Mutating a 65-residue minibinder against an Aeromonas GGDEF domain-containing protein

The target is a GGDEF domain-containing protein from Aeromonas, possibly shown here as a single domain of the full protein.

Target sequence: MAQLKEQSSRDALTGVFHRGAIMEFLKNTIEKDTRKKQPTTVILADIDHFKHVNDTYGHVAGDTALKEVSKSLTNHLRSHDCVGRYGGEEFLIILGETNATDALLIIERIRQAISDLKFERNEGNFSVTMSFGIACSDNTSHIKTEETLLLEADSALYHAKNEGRNRVCIA
Starting binder sequence: MTKEEYKEKMKELKEALEEDKNNEEAKRKFREVRLEFSETSDDDDDEVQFEAYKNFMEAYLKKQQ

Predicted starting complex, target first:
């Protein structure tokens, strides 16, 4: 029962949480961090030009990119952190007990690591980059809701894309 | 969903936020509609998605004042 429930919470391709599971994790993390008077930081991340990867190198290459990006995201996270597949090429990262300044350091390291991935294929090698939007809850007595945090992260992500992609923006 | 459906839904959500700045349901539905459209769209730079997003965010930020 426990193992079956755990498998139903994970994205079959990438192994990270699926959208529903990562959203539940976010709610629980905000509640815990609020009780501890600690900040919660959320990040929306999107693989730059992912349609181009699929169109040029095929869907197997796109799936490989999703898997390797997911592995890289997970490898850079700590015990209080979590990542889920939020959309087709979009990920949600939750950094518990983490302010925006520390989150920026973590996410910049991730951004660089992803840009350094090399995908070798017979028809040509490629690489990918990601854009990131960061939003952080206040340490004040008035907390932001999960929907407000996600909206702010979404705004920062869109700004990152409009400024040239392959970058991190803070709300 | 189609571009026309997306535009209509986003317009309704913007109006809901304008009526109540703390409308958490409108914020949640905005997220869900954006994700649904992006899953059926093949373009990161889709002008329709950007414009609707901008309009919603402007309504949200205006209420922060």

The structures and binding effects described here all come from computation; none has been measured.

The first candidate carries two mutations, R34Y and D45S, and is compared with the starting design, which serves as the first running best. Arg34, on the binder's second helix, forms salt bridges with the target's Glu90 and Asp154 and lies against Asp154. Asp45, on the third helix, has no steady contact with the target. Together the mutations are predicted to destabilize the complex by a wide margin, so the running best stays as it is. The model gives no trustworthy placement for the new side chains. A likely reason is that tyrosine, being uncharged, cannot replace arginine's salt bridges to two acidic residues, though the pair alone does not separate R34Y from D45S.

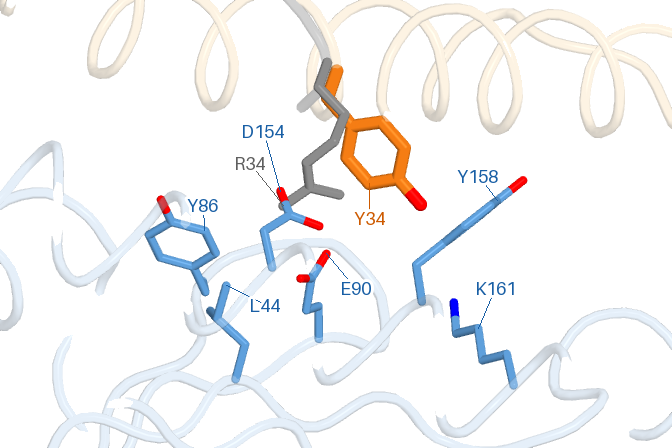
R34Y, modelled onto the earlier design's pose, with the old side chain in gray, the new one in orange and target residues including Glu90, Asp154 and Tyr158 in blue. Throughout, dashed lines are the polar contacts of just the one model drawn; a bond that most other predictions lack is treated as absent in the text.

The next candidate has one mutation, K27S. Lys27 is on the second helix, where it hydrogen-bonds to the target's Thr148. The swap is predicted to impair binding, and the running best is kept. Serine's own contacts cannot be read with confidence. It is polar like lysine but much shorter, so it probably cannot reach across to the target as lysine does.

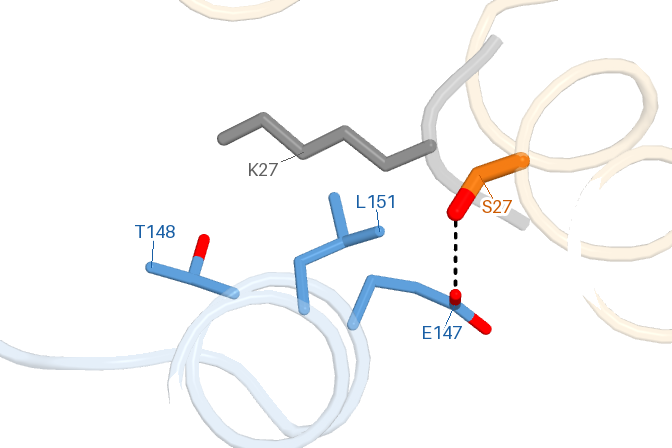
K27S, shown with the target's Glu147, Thr148 and Leu151.

Position 27 changes again in the third candidate, K27Y, this time alongside R31M. Lys27 has the hydrogen bond to Thr148 just described. Arg31, one turn further along the same helix, rests against the target's Met23, Tyr86 and Leu150 and forms a salt bridge with Glu147. This pair scores below the running best, which does not change. No reliable pose shows what the new residues touch. Methionine has no charge to offer Glu147, which may account for part of the loss, but the two mutations cannot be told apart here.

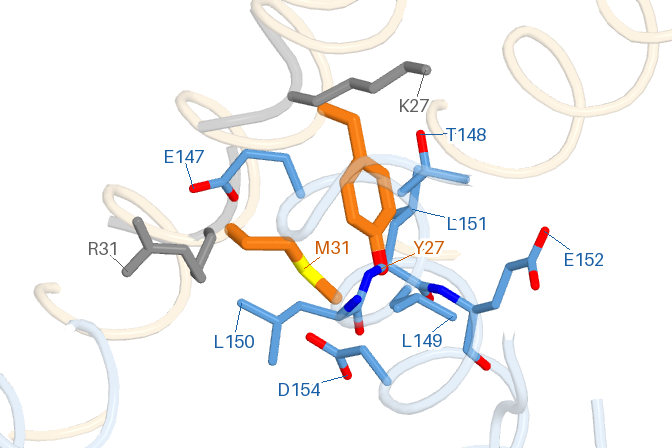
K27Y and R31M, modelled onto the earlier design's pose, near the target's Glu147, Thr148, Leu150 and Leu151.

Now K27I is tried alone, again replacing the lysine that hydrogen-bonds to Thr148. It is computed to be neither favorable nor unfavorable, with a score about level with the running best, and it is not carried forward. Ile27 loses the hydrogen bond but nestles against the target's Glu147 and Leu151. Nearby, the binder's Arg31 exchanges its packing against Tyr86 for a hydrogen bond to the same residue. The likeliest reading is an even trade: a polar contact given up, a greasy one gained.

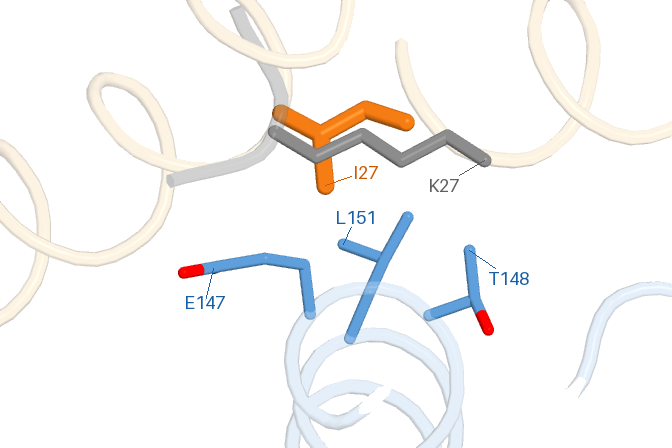
K27I, shown with the target's Glu147, Thr148 and Leu151.

Attention moves to the start of the third helix with the pair Q49M and F50Y. Gln49 only grazes the target's Tyr158. Phe50 lies against Tyr158, and its backbone hydrogen-bonds to that residue. The pair is predicted to improve binding, so both mutations are carried forward into a new running best. Met49 now sits firmly against Tyr158, while Tyr50 contacts Tyr158, His159 and Asn162 and hydrogen-bonds to His159. A nonpolar side chain beside an aromatic ring, and a tyrosine that can both stack and hydrogen-bond, plausibly suit this patch, but the share owed to each mutation is unknown.

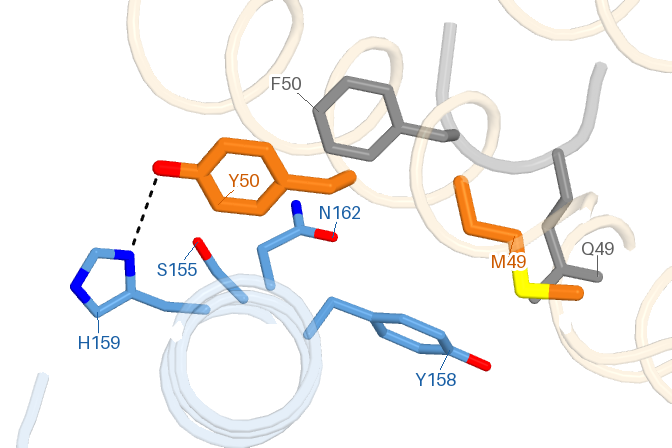
Q49M and F50Y, shown with the target's Ser155, Tyr158, His159 and Asn162.

Against this new running best comes a candidate with K11R and K27F. Lys11, on the first helix, has no steady contact with the target, and Lys27 still hydrogen-bonds to Thr148. The candidate scores far below the running best and is set aside. Neither new side chain has a dependable pose. Losing the hydrogen bond is not a sufficient explanation, since K27I lost it too at no net cost; phenylalanine's bulky ring may fit less well, but K11R was changed at the same time.

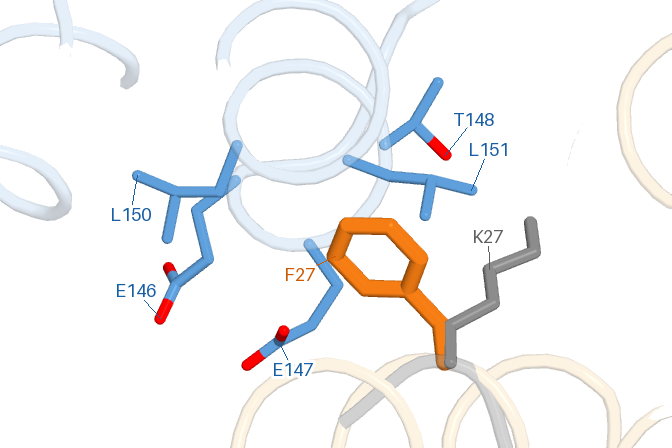
K27F, modelled onto the earlier design's pose, near the target's Glu147, Thr148, Leu150 and Leu151.

K27I then returns alone, now on the background that contains Met49 and Tyr50. The lysine it replaces has the same hydrogen bond to Thr148. Once more the mutation is predicted to leave binding about where it was, and the running best keeps its lysine. Ile27 again settles against Glu147 and Leu151. Further along the binder, Tyr60 and Gln64 pick up contacts with the target's His142, including a hydrogen bond from Gln64, yet the score does not move. The same even trade at position 27 fits this result.

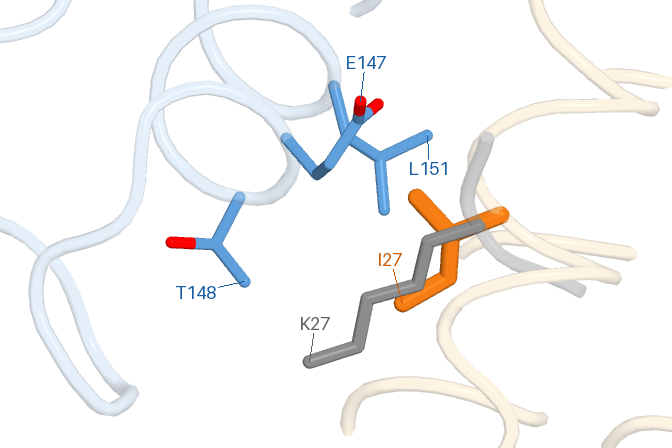
K27I on the background with Met49 and Tyr50, shown with the target's Glu147, Thr148 and Leu151.

The next candidate combines E24Q with R34Y. Glu24, on the second helix, rests against the target's Thr145 and hydrogen-bonds to it. In the running best, Arg34 forms salt bridges with Glu90 and Asp154, and it also lies against Tyr158 with a hydrogen bond to it. The double mutant is predicted to destabilize the complex severely, and the running best stands. Its contacts are not resolved with confidence. Loss of arginine's positive charge is the likelier cause, as R34Y also appeared in the first candidate, but E24Q has not been tested by itself.

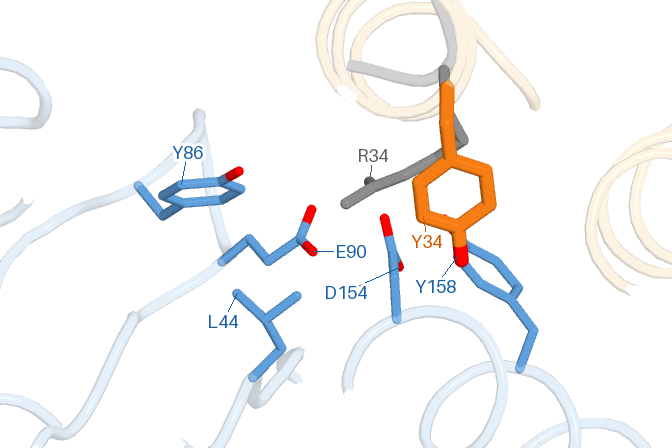
R34Y, modelled onto the earlier design's pose, near the target's Leu44, Tyr86, Glu90, Asp154 and Tyr158.

R34G tests position 34 with no partner mutation. The arginine being removed has the salt bridges to Glu90 and Asp154 and the contacts with Tyr158. This single mutation is computed to be strongly unfavorable, and Arg34 stays in the running best. Glycine has no side chain, so nothing remains to pair with the two acids. No confident pose is needed to see that much, and none is available.

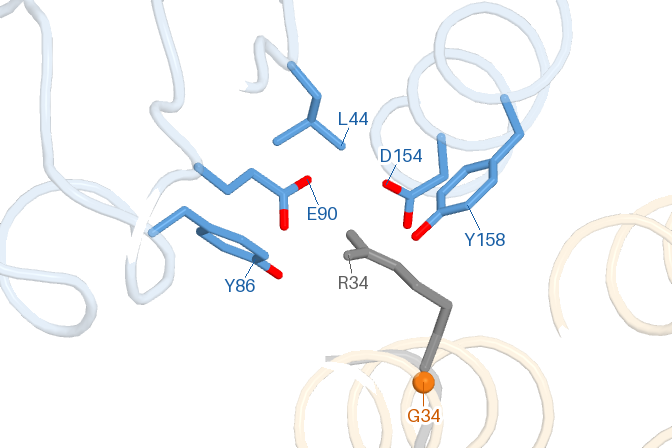
R34G, shown with the target's Leu44, Tyr86, Glu90, Asp154 and Tyr158.

Y53A is next, on the third helix. Tyr53 rests against the target's Leu151, Asp154 and Ser155 and hydrogen-bonds to Asp154. The mutation is predicted to stabilize the complex by a large margin, and it is carried forward as part of a new running best. Ala53 itself comes only faintly near Asp154 and Ser155, while the binder's Met57, one turn on, gains contact with Glu152. The contacts listed do not explain so large a gain, since more of them are lost than made; relief of crowding by the smaller residue is possible but unproven.

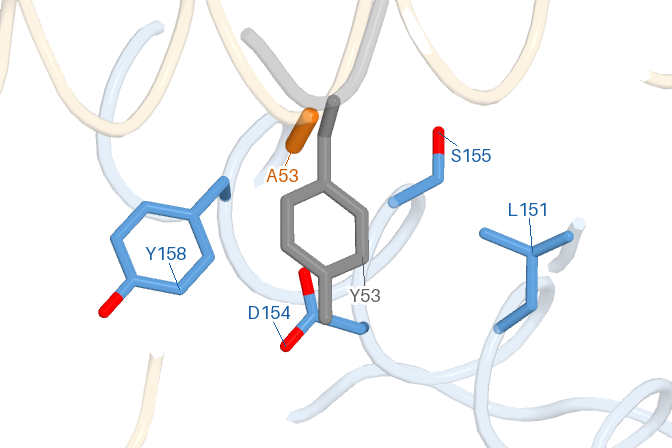
Y53A, shown with the target's Leu151, Asp154, Ser155 and Tyr158.

The following candidate has the single mutation R31L. Arg31 on the second helix lies against Tyr86 and Leu150 and holds a salt bridge with Glu147. Replacing it is predicted to impair binding, so the arginine is retained. Leu31 keeps contact with Leu150 and reaches Asp154, but the salt bridge is gone and the binder's Glu24 now sits near Glu147, two like charges. An uncharged side chain probably leaves this acidic spot poorly satisfied.

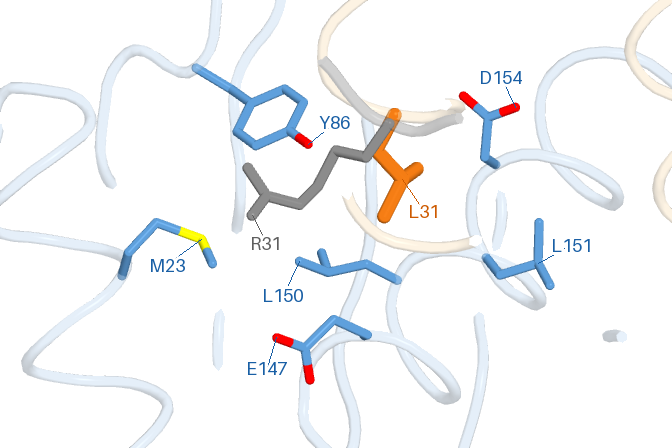
R31L, shown with the target's Met23, Tyr86, Glu147, Leu150 and Asp154.

F30Y changes a neighbor on the same helix. Phe30 rests against the target's Leu151 and Asp154. The candidate scores above the running best and replaces it, so Tyr30 is carried forward. Tyr30 keeps both of those contacts and adds a hydrogen bond to Asp154. The added hydroxyl is the only difference between the two side chains, which makes that bond a reasonable explanation.

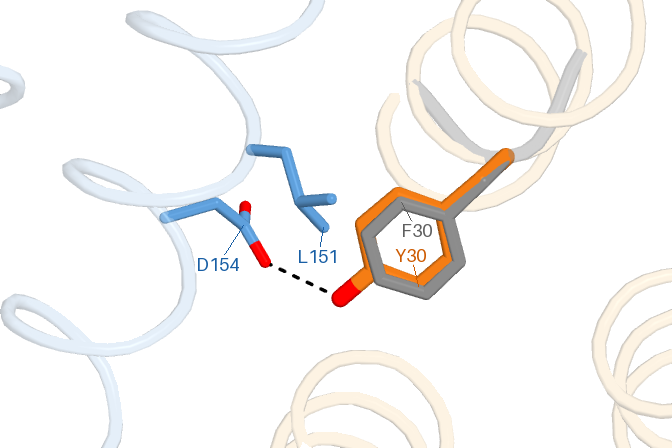
F30Y, shown with the target's Leu151 and Asp154.

With Tyr30 in place, a candidate pairs K7I with K27I. Lys7, on the first helix, has no steady contact with the target. Lys27 now does two jobs: it lies against Glu147 and Leu151 and also hydrogen-bonds to Thr148. The pair is computed to be unfavorable, and neither mutation is kept. Ile7 still makes no steady contact, Ile27 holds on to Glu147 and Leu151 without the hydrogen bond, and Arg31 loses its packing against Leu150. Here isoleucine seems to gain nothing that lysine lacks, though the pair does not isolate its effect.

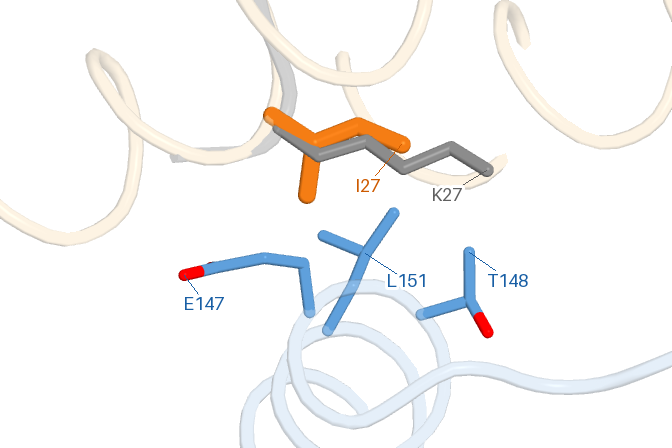
K27I from the candidate that also carries K7I, shown with the target's Glu147, Thr148 and Leu151.

K27I alone, on the same background, separates the two. The lysine again contacts Glu147 and Leu151 and hydrogen-bonds to Thr148. The single mutation scores below the running best, which keeps Lys27. Ile27 retains the packing but not the hydrogen bond, and the binder's Glu24 loses its contacts with Thr145. Where lysine already supplies the packing, isoleucine's greasiness probably no longer compensates for the lost polar contact.

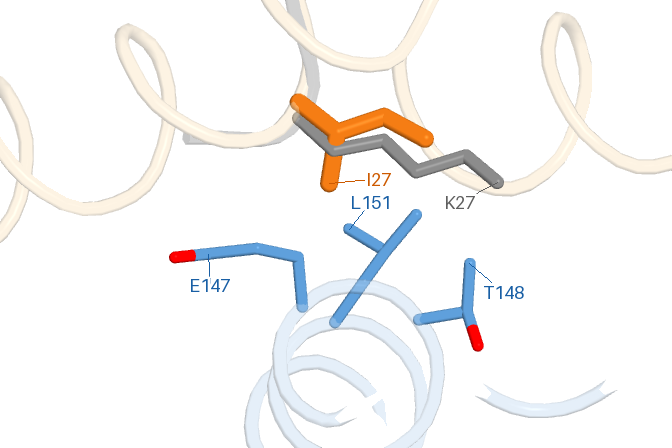
K27I alone on the background with Tyr30, shown with the target's Glu147, Thr148 and Leu151.

S41N lies in the loop before the third helix. Ser41 only skims the target's Lys51. The swap is predicted to weaken binding, and serine stays. Asn41 has no steady contact with the target at all. Both residues are polar and uncharged, and so slight a lost contact does not really explain the result.

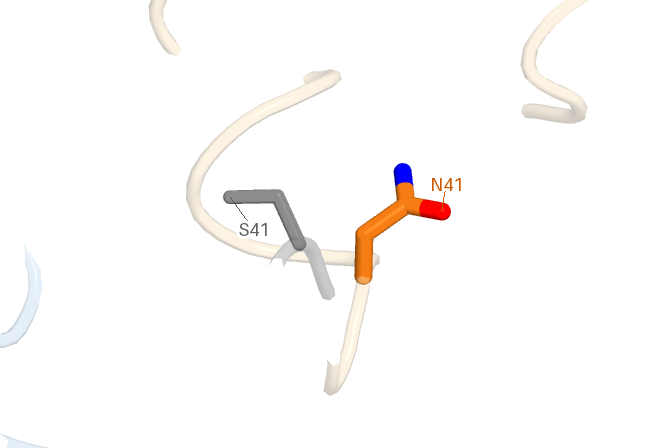
S41N in the loop, with no target residue close enough to be drawn.

R31L is then tried on the background with Tyr30. Arg31 still rests against Tyr86 and Leu150 and forms its salt bridge with Glu147. As before, leucine is predicted to impair binding, and the running best is unchanged. Leu31 touches Leu150 and Asp154, leaving Glu147 without its positive partner and close to the binder's Glu24. The repeat supports the same inference, that charge matters here more than added greasiness.

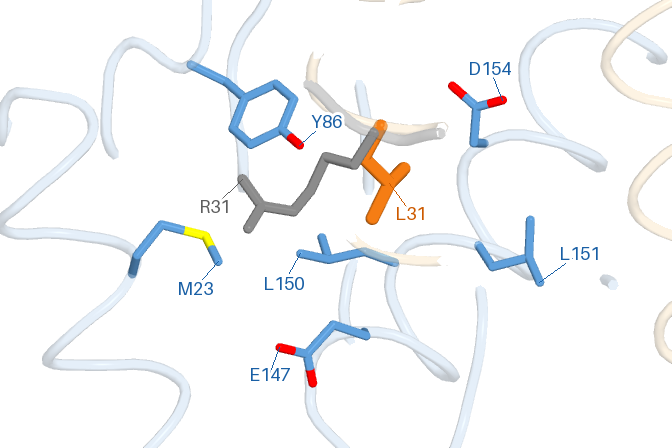
R31L on the background with Tyr30, shown with the target's Met23, Tyr86, Glu147, Leu150 and Asp154.

The overall best is therefore the design carrying Q49M, F50Y, Y53A and F30Y, predicted to bind far better than the starting design.

Best binder sequence: MTKEEYKEKMKELKEALEEDKNNEEAKRKYREVRLEFSETSDDDDDEVMYEAAKNFMEAYLKKQQ

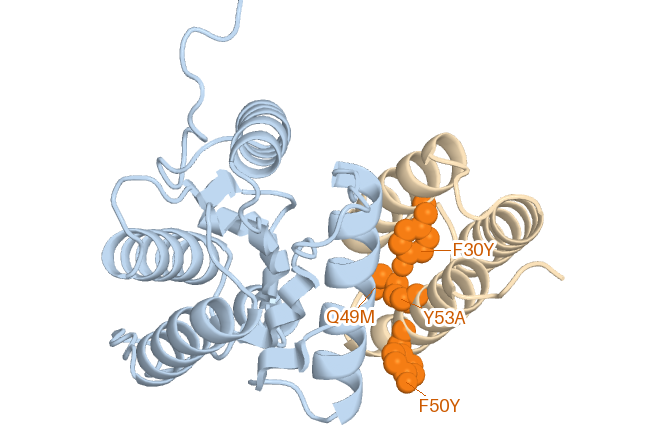
The whole complex, with the target in pale blue, the binder in pale orange and the side chains that differ from the start as orange spheres.

Taken together, the predictions favor a binder whose second helix presents positive charge to the target's acidic residues. Position 34 is the clearest case: arginine bridges Glu90 and Asp154, glycine alone is strongly unfavorable, and tyrosine fares as badly in both pairs that include it. Position 31 also favors arginine, which pairs with Glu147 while lying against Tyr86 and Leu150; leucine is worse both times.

Position 27 favors a long side chain that can both pack against Leu151 and hydrogen-bond to Thr148. Lysine does this in the best design. Isoleucine is tolerated on earlier backgrounds but not on the latest, serine is worse, and the aromatic replacements did poorly only in company with other mutations. At position 30, the predictions favor an aromatic ring with a hydroxyl, which can meet Leu151 and Asp154 together.

On the third helix, methionine at 49 and tyrosine at 50 suit the patch around Tyr158, His159 and Asn162 as a pair, with their separate merits unknown. Position 53 favors small alanine over tyrosine, for reasons the contacts do not settle. In the loop, serine at 41 is preferred to asparagine, also without a clear explanation.

Other contacts in the best design were never tested by mutation, so keeping them is merely prudent: Leu35 against the target's Arg19 and Tyr86, Asp46 in salt bridges with Lys161 and Arg165, and Phe56, Met57 and Tyr60 around Leu151. What the predictions advise against is removing the arginines that face Glu90, Glu147 and Asp154, or assuming that a larger side chain with more contacts must bind better.